# Minibinder designs against Csm2 from Peptostreptococcaceae

The target was Csm2 from Peptostreptococcaceae, a Cms protein of a type III CRISPR system. The site was a largely helical face where nonpolar side chains lie among charged ones, and the starting design was a 92-residue minibinder with three helices facing it.

Target sequence: MDYKDKKTYNNRNSYSNNNRGNYSNRQQEIELPRDFVINGFEKLREELMLNETKEIAKVFVDSKLTSNQLRLFFNEVKALQNKINKDQQEFERNYPFILMLKSKAEYKYKDGKGTIKKAFRDFINESVDYIKQHKSINTFENFCMIFETIVGYYYGFGGEKNK

Starting binder sequence: VEISLDEFIRRFFSALESGNIEEAARVFVRLFVQLFPDAEALEKAIEDAEDRFGFLFGDDDDDEEDEEEFEEMAAEFARLTREYLDEHRRNQ

This is the structural model for those sequences.
Amino acid sequence: MDYKDKKTYNNRNSYSNNNRGNYSNRQQEIELPRDFVINGFEKLREELMLNETKEIAKVFVDSKLTSNQLRLFFNEVKALQNKINKDQQEFERNYPFILMLKSKAEYKYKDGKGTIKKAFRDFINESVDYIKQHKSINTFENFCMIFETIVGYYYGFGGEKNK
Amino acid sequence: VEISLDEFIRRFFSALESGNIEEAARVFVRLFVQLFPDAEALEKAIEDAEDRFGFLFGDDDDDEEDEEEFEEMAAEFARLTREYLDEHRRNQ
């Protein structure tokens, strides 16, 4: 005996919710790719510069990170880089401000209620933690190059349309 | 009493979130006097830090009213930072 009681009864199919494929937690769908800290950035590896940074930038665009918030952090990182100017003594003097990037990111994230998104907060936090673990001016310089590369890809993917 | 960098970041963030600019300036000066015991080095470090206040207190959420408020917070932080630095110097 065949079951036919389910097929013809609700043809308008209000059960086809627009979000049916999105029952999973949205935060899990827009996670930061972490290869950049797993494989590390003590060297500007080809995979890092060509692939890992590109995937991060795509996540920033797709998670709706705004260009204004990206520039806020990038401009500060560039200002710190220029102030430090590859000088070890200046790196040590300005090291607290490198760490304060985490504080600002957490403040603006506000546990998901703020103006930046989880993936970007995580990028700042984990990049700074990596720099802290190695405490090396070269690692900071590589972070600056990585961030600049990500910004380039972000605009290349049309991220400036995120408002 | 010494303050770790991790404790400083937590207390500074908490102060910023609550709008407690006095506490933020107190922990800031406390950290910097700890990191730079030489008076000349401390002065230079504080001068360099003043260039960072716009970022620390700035909010560019595209709301001009918010920008003015943060500029006022940054100015008050800078004033209090100088006041507390002067207080520290008098007590040496």

All structures and binding outcomes here were predicted by computer, and none came from an assay. Each design added mutations to the baseline, meaning the best binder up to that point, and was compared with it. Mutations always refer to the binder.

## The loops and the start of helix 3

The first design was F36L/A41E/D61E. Binder F36 had packed against target R93, and A41 had no steady contact. Binder D61 had hydrogen-bonded to target Q69, formed a salt bridge with K108 and rested on T115. The mutant was predicted to be far better than the starting binder and became the baseline.

L36 packed on target P96, while E41 hydrogen-bonded to Q89 and formed a salt bridge with R93. E61 lost the aspartate's polar contacts and only grazed T115. On helix 1, I9 gained packing against target E106, and F12 against M100. Giving the arginine an acidic partner and the proline a nonpolar one plausibly helped, but no mutation was tested alone.

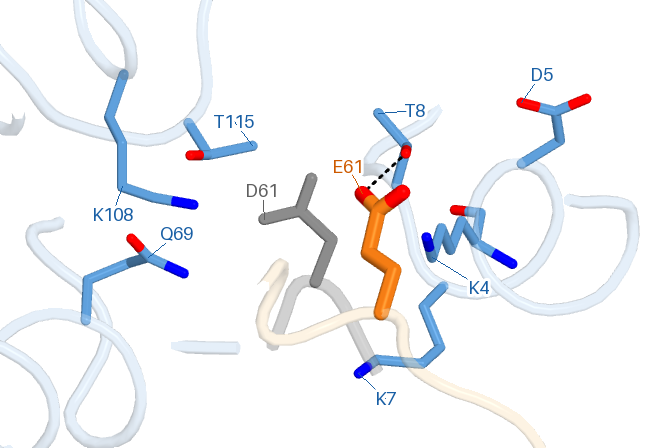
D61E near target Q69, K108 and T115, with the old side chain in gray, the new one in orange and target residues in blue. Throughout, dashed lines are the polar contacts of just the one model drawn; the discussion ignores those that don't recur across predictions.

## Helices 1 and 2

In F13H/L35Q, two nonpolar residues became polar. Binder F13 had lain against target Y107 and K110, and L35 against P96 and L99. After these mutations, the modelled binder held on about as tightly as the baseline, which stayed in place.

H13 packed on target E106 and Y107 and hydrogen-bonded to the backbone at S103 and Y107. Q35 kept the leucine's partners and added Y95. Both positions seemed able to accept a polar side chain that still packed, although opposing effects could have cancelled.

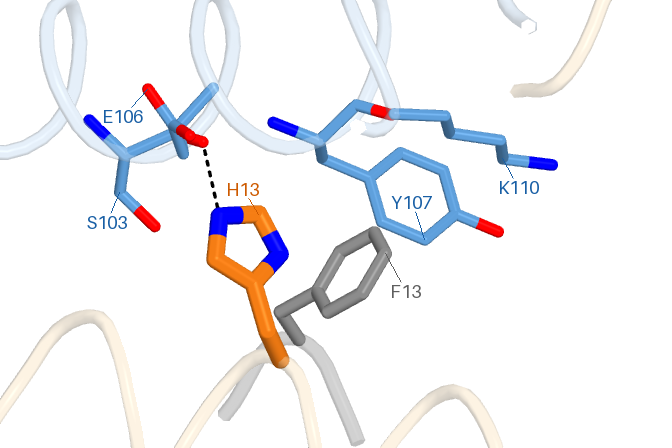
F13H with target S103, E106, Y107 and K110.

F12R/F28A replaced a phenylalanine on each helix, both of which had packed on target M100. With this pair, the binder was expected to bind far less tightly.

R12 still reached M100 and added a hydrogen bond to target S103, but A28 had no steady contact. Removing one ring and putting a charge in place of the other probably left the methionine poorly covered, and may also have disturbed the binder's own packing.

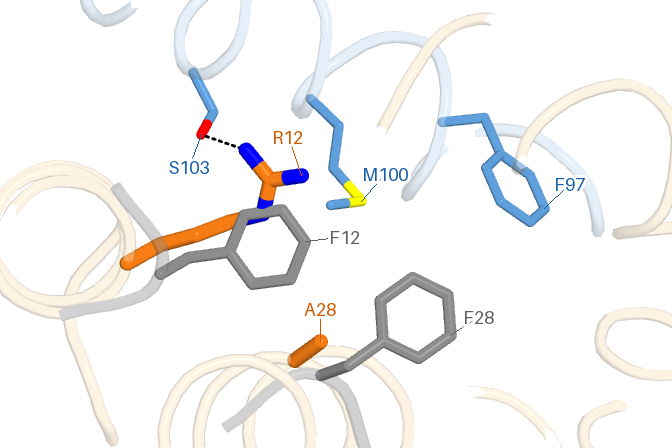
F12R and F28A with target F97, M100 and S103.

## The end of helix 3 and the acidic loop

F12I/F55Y changed binder F12, which lay on target M100, and F55 on helix 3. The F55 ring sat among target L72, F73, E76, L101 and K104, and its backbone hydrogen-bonded to K104. Against the baseline, the prediction was far worse.

The binder could not be placed reliably, so there were no new contacts to interpret. A tyrosine hydroxyl may have been hard to accommodate in that largely nonpolar pocket, though F12I could also have been responsible.

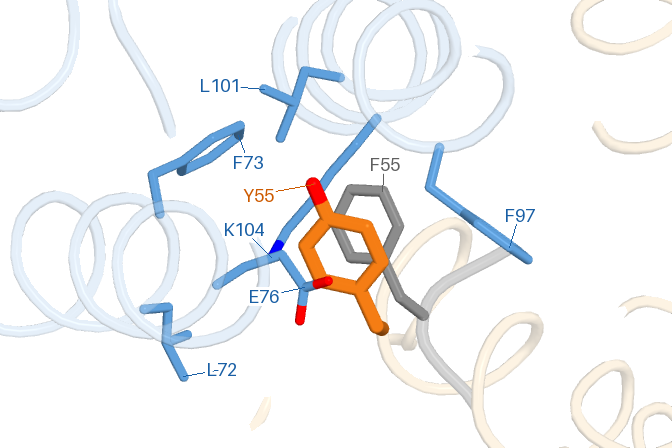
F55Y with target L72, F73, E76, F97, L101 and K104.

F55Q/E64R removed the same ring from the pocket and reversed the charge of loop residue E64, which had no steady target contact. After these changes, the binder's predicted hold was far looser than the baseline's.

Q55 only brushed target K104, and binder L56 and G58 lost their backbone hydrogen bonds to that lysine. R64 found no steady partner either, making F55Q the likelier cause. The ring apparently both filled the pocket and held the neighboring backbone in position.

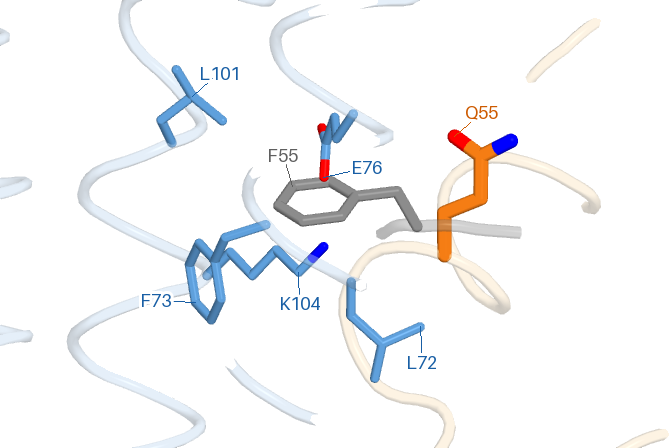
F55Q with target L72, F73, E76, L101 and K104.

D59N/E61N neutralized two acids in the loop. Binder D59 had formed a salt bridge with target K108, while E61 had grazed T115. The binder was expected to bind about as tightly as before, and the baseline was kept.

N59 made only slight contact with K108, and N61 had no steady partner. Binder D60 lost its hydrogen bond to target Q69 but gained a salt bridge with K110. With several acids left, the loop could probably trade one electrostatic contact for another.

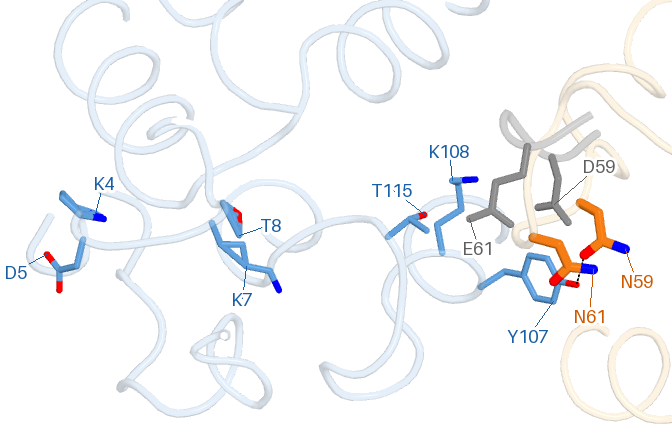
D59N and E61N near target Y107, K108 and T115.

## Along helix 3

A45L/F55Y/E61L combined the tyrosine at the F55 pocket with two leucines. Binder A45 had lightly touched target R93 and F97, and E61 had lightly touched T115. The computed result was far worse than the baseline.

No dependable binding arrangement emerged. F55Y had now given this result in two different combinations, which cast suspicion on the hydroxyl, although a leucine at position 45 could also have crowded the interface.

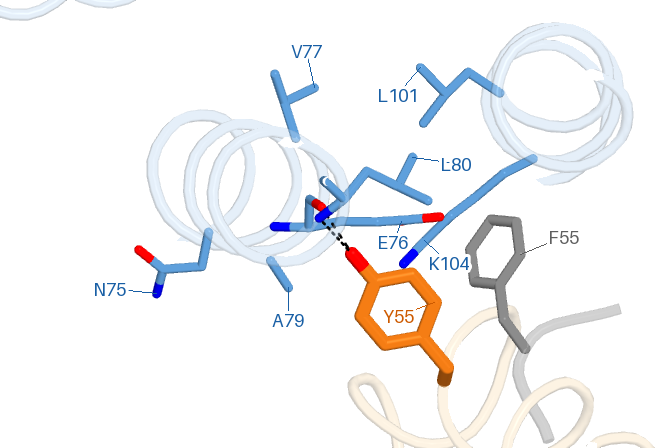
F55Y with target E76, L80, L101 and K104.

A45T/D48N/F55L altered three positions on the helix: A45 beside target R93 and F97, F55 in its pocket, and D48, which formed a salt bridge with target K83 while lying near the like-charged E90. After these mutations, the binder was predicted to hold on far more loosely.

Its position on the target was again uncertain. Leucine is nonpolar but lacks the breadth of a phenyl ring, and asparagine cannot form a salt bridge, so either loss could have mattered.

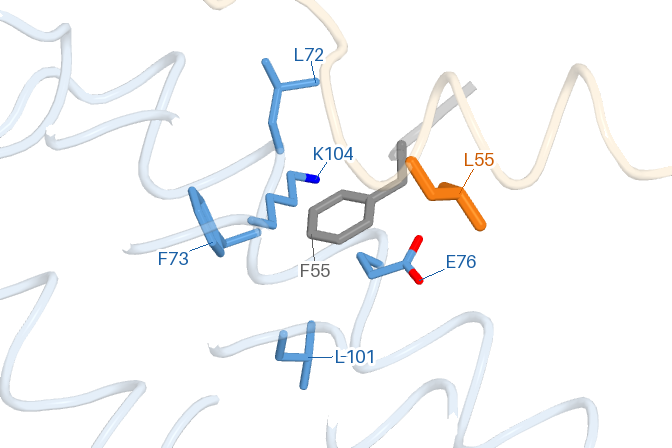
F55L with target L72, F73, E76, L101 and K104.

A49I/D66A enlarged binder A49, which packed on target F97, and removed a loop acid that had no steady target contact. With these mutations, expected binding was far weaker.

I49 still packed on F97, and A66 remained without a partner. The contacts did not explain the drop. A bulky, branched side chain may have fitted poorly where alanine had sufficed.

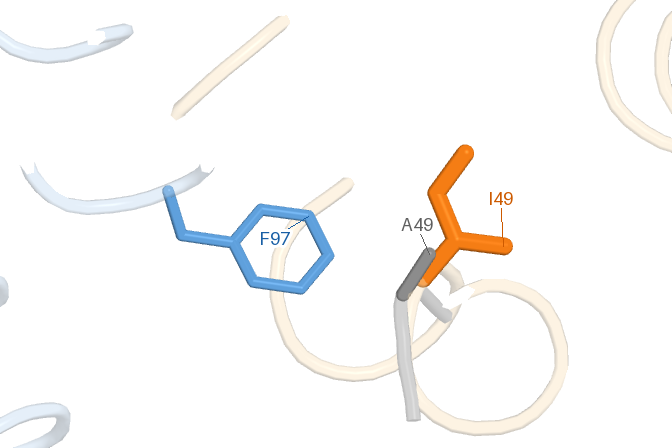
A49I with target F97.

## Aromatic contacts and their neighbors

F13Y/E17D/F28M changed binder F13, which packed on target Y107 and K110, along with E17, which grazed Y107, and F28, which packed on M100. The design was predicted to be worse than the baseline.

Y13 lay against target S103, K104 and Y107, and D17 packed on Y107, but M28 only skimmed F97 and M100. As with F28A, thinner coverage of this nonpolar patch was a plausible cost, though it was not isolated.

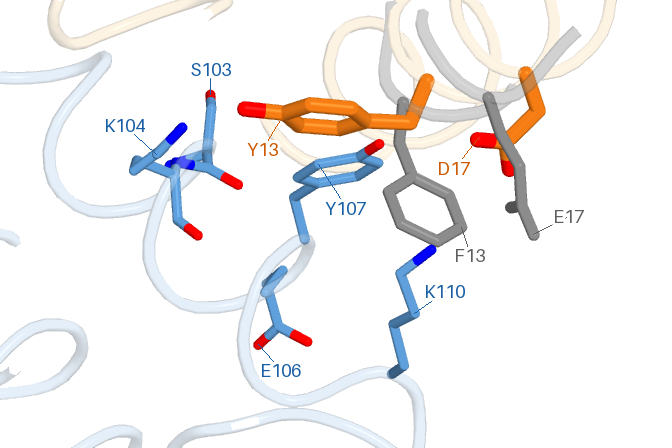
F13Y and E17D with target S103, K104, E106, Y107 and K110.

F55I/D60A/E61R replaced the pocket phenylalanine and two loop acids. Binder D60 had hydrogen-bonded to target Q69 and paired with K108, while E61 had just reached T115. After these mutations, the predicted grip was far looser than the baseline's.

The model could not settle on a placement. Isoleucine probably matched the pocket less well than a flat ring, and a less acidic loop may have been less suited to the nearby target lysines.

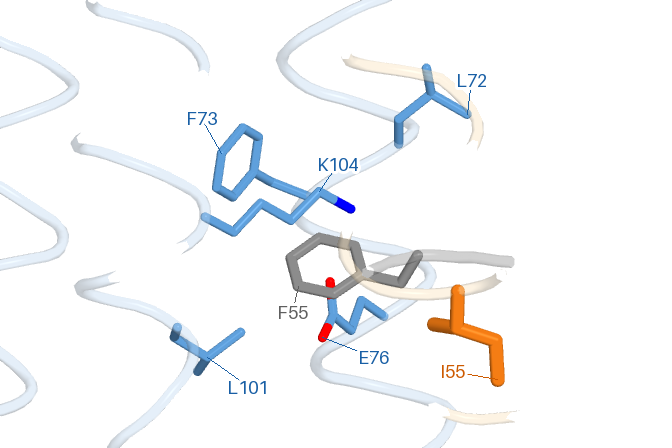
F55I with target L72, F73, E76, L101 and K104.

F13E/L35Y/D63E changed binder F13, against target Y107 and K110, and L35, against P96 and L99. Binder D63 had no steady contact. With this set, the binder was expected to bind less tightly.

E13 packed on target E106 and Y107, Y35 on Y95, P96 and L99, and E63 still had no partner. Placing an acid beside E106 may have been unfavorable, since neutral histidine had been tolerated there, but the accompanying mutations differed.

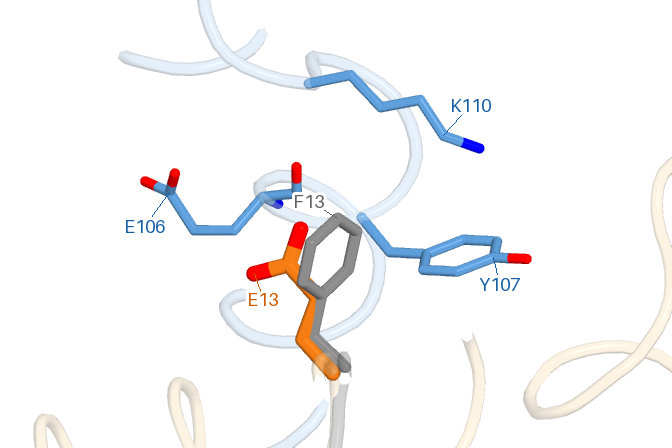
F13E with target E106, Y107 and K110.

## The charged face of helix 3 and the middle of helix 1

I9Y/D48Q/R52M enlarged binder I9, which packed on target K102, S103 and E106, and removed two charges. Binder D48 had paired with target K83, while R52 had formed a salt bridge with E76 and packed on L80 and F97. The computed outcome was far worse than the baseline.

The binder shifted on the target. Y9 hydrogen-bonded to the backbone of target L99, Q48 hydrogen-bonded to K83, and M52 packed only on F97. Binder F55 lost contact with target L72. Losing both salt bridges could have loosened helix 3, and the larger tyrosine could have displaced helix 1.

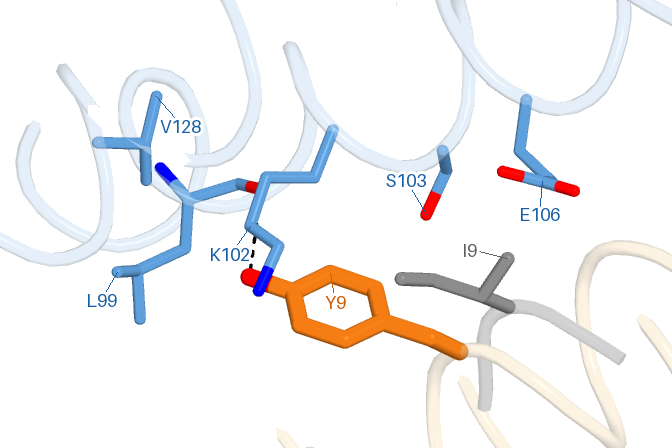
I9Y with target L99, K102, S103 and E106.

L36I/D48S/R52I removed the same salt bridges to target K83 and E76 and changed binder L36, which rested on P96. After these mutations, the binder was predicted to hold the target far more loosely.

No trustworthy arrangement was found. The repeated drop suggested that the charges at positions 48 and 52 mattered, but they were never varied alone.

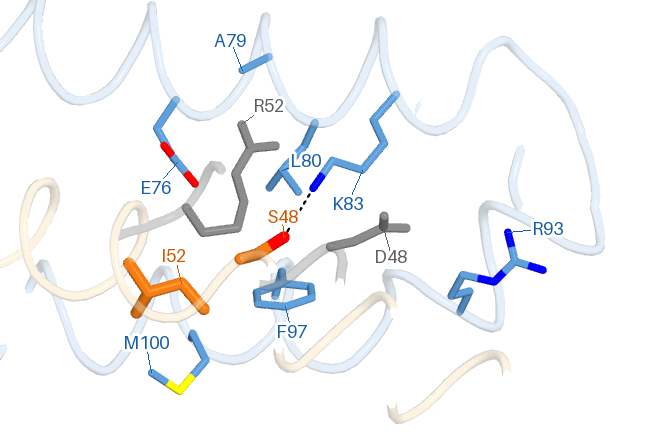
R52I and D48S with target E76, L80, K83, R93 and F97.

F13I/L36Y took the ring from binder F13, beside target Y107 and K110, and put one at L36, beside P96. With this pair, the binder was expected to bind far less tightly.

The binder moved, with I13 packing on target S103 and E106, and Y36 packing on R93 and hydrogen-bonding to its backbone. Binder I9 slid from target K102, S103 and E106 to L99. The mutated residues had left Y107 and P96, and losing either support could have caused the shift.

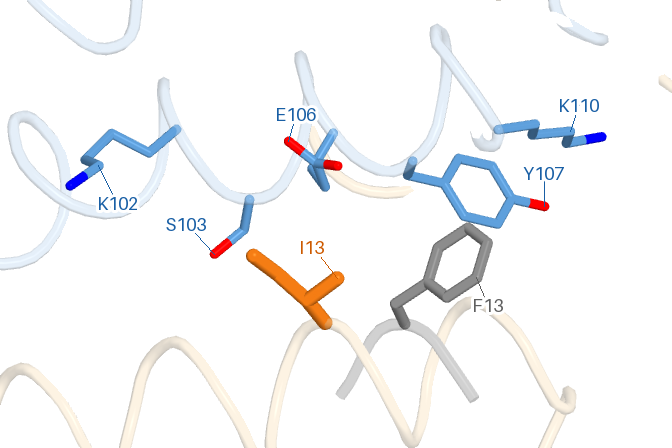
F13I with target S103, E106, Y107 and K110.

I9T/G58K changed binder I9, which packed on target K102, S103 and E106, and loop residue G58, whose backbone hydrogen-bonded to K104. The mutant was predicted to be better than the baseline and replaced it.

T9 packed on and hydrogen-bonded to target S103, while K58 kept the backbone bond. Binder F8 gained packing on S103, and F13 on S103 and K104, although F13 left K110 and D60 lost its bridge to K108. A smaller, hydroxyl-bearing residue may have let helix 1 settle closer to the serine, but G58K could have contributed too.

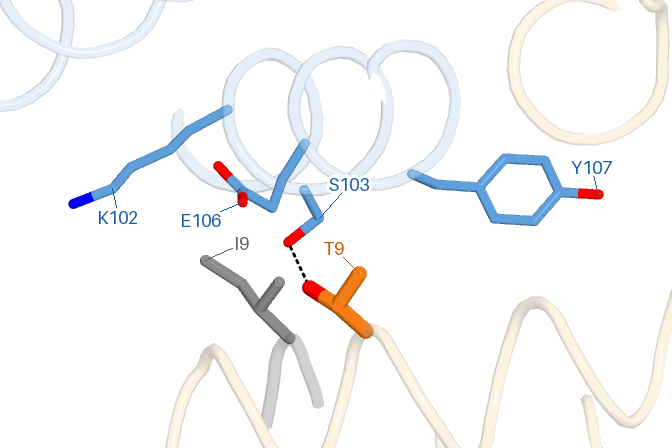
I9T with target K102, S103, E106 and Y107.

## The whole interface

The best design carried I9T/F36L/A41E/G58K/D61E. It was predicted to bind far better than the starting binder, with a confidently modelled interface.

Final binder sequence: VEISLDEFTRRFFSALESGNIEEAARVFVRLFVQLLPDAEELEKAIEDAEDRFGFLFKDDEDDEEDEEEFEEMAAEFARLTREYLDEHRRNQ

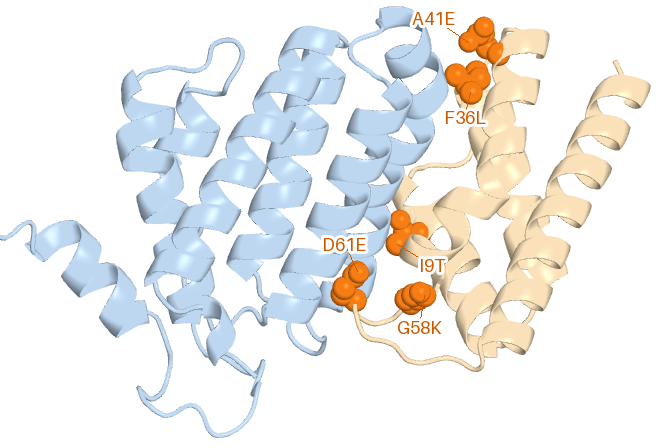
The final complex, with the target in pale blue, the binder in pale orange and side chains that differ from the start as orange spheres.

The predictions favored a phenylalanine at binder position 55, in the pocket formed by target L72, F73, E76, L101 and K104, with the adjoining backbone hydrogen-bonded to K104. Every design carrying tyrosine, glutamine, leucine or isoleucine there fared far worse, though always alongside other mutations. They also favored nonpolar coverage of target P96, F97, L99 and M100, supplied by binder F8, F28, F32, L35, L36 and L56. Designs that replaced F12 or F28, or enlarged A45 or A49, fared worse.

Around this center, the predictions favored complementary charges: binder E41 with target R93, D48 with K83, and R52 with E76. On helix 1, they favored a small hydroxyl-bearing residue at position 9 facing target S103, and phenylalanine or histidine at position 13 against Y107, rather than glutamate, isoleucine or tyrosine in the combinations tried. The acidic loop, which finally lay along target N68, Q69, R71 and N75, changed partners readily. It and position 35 appeared to offer the most room for variation.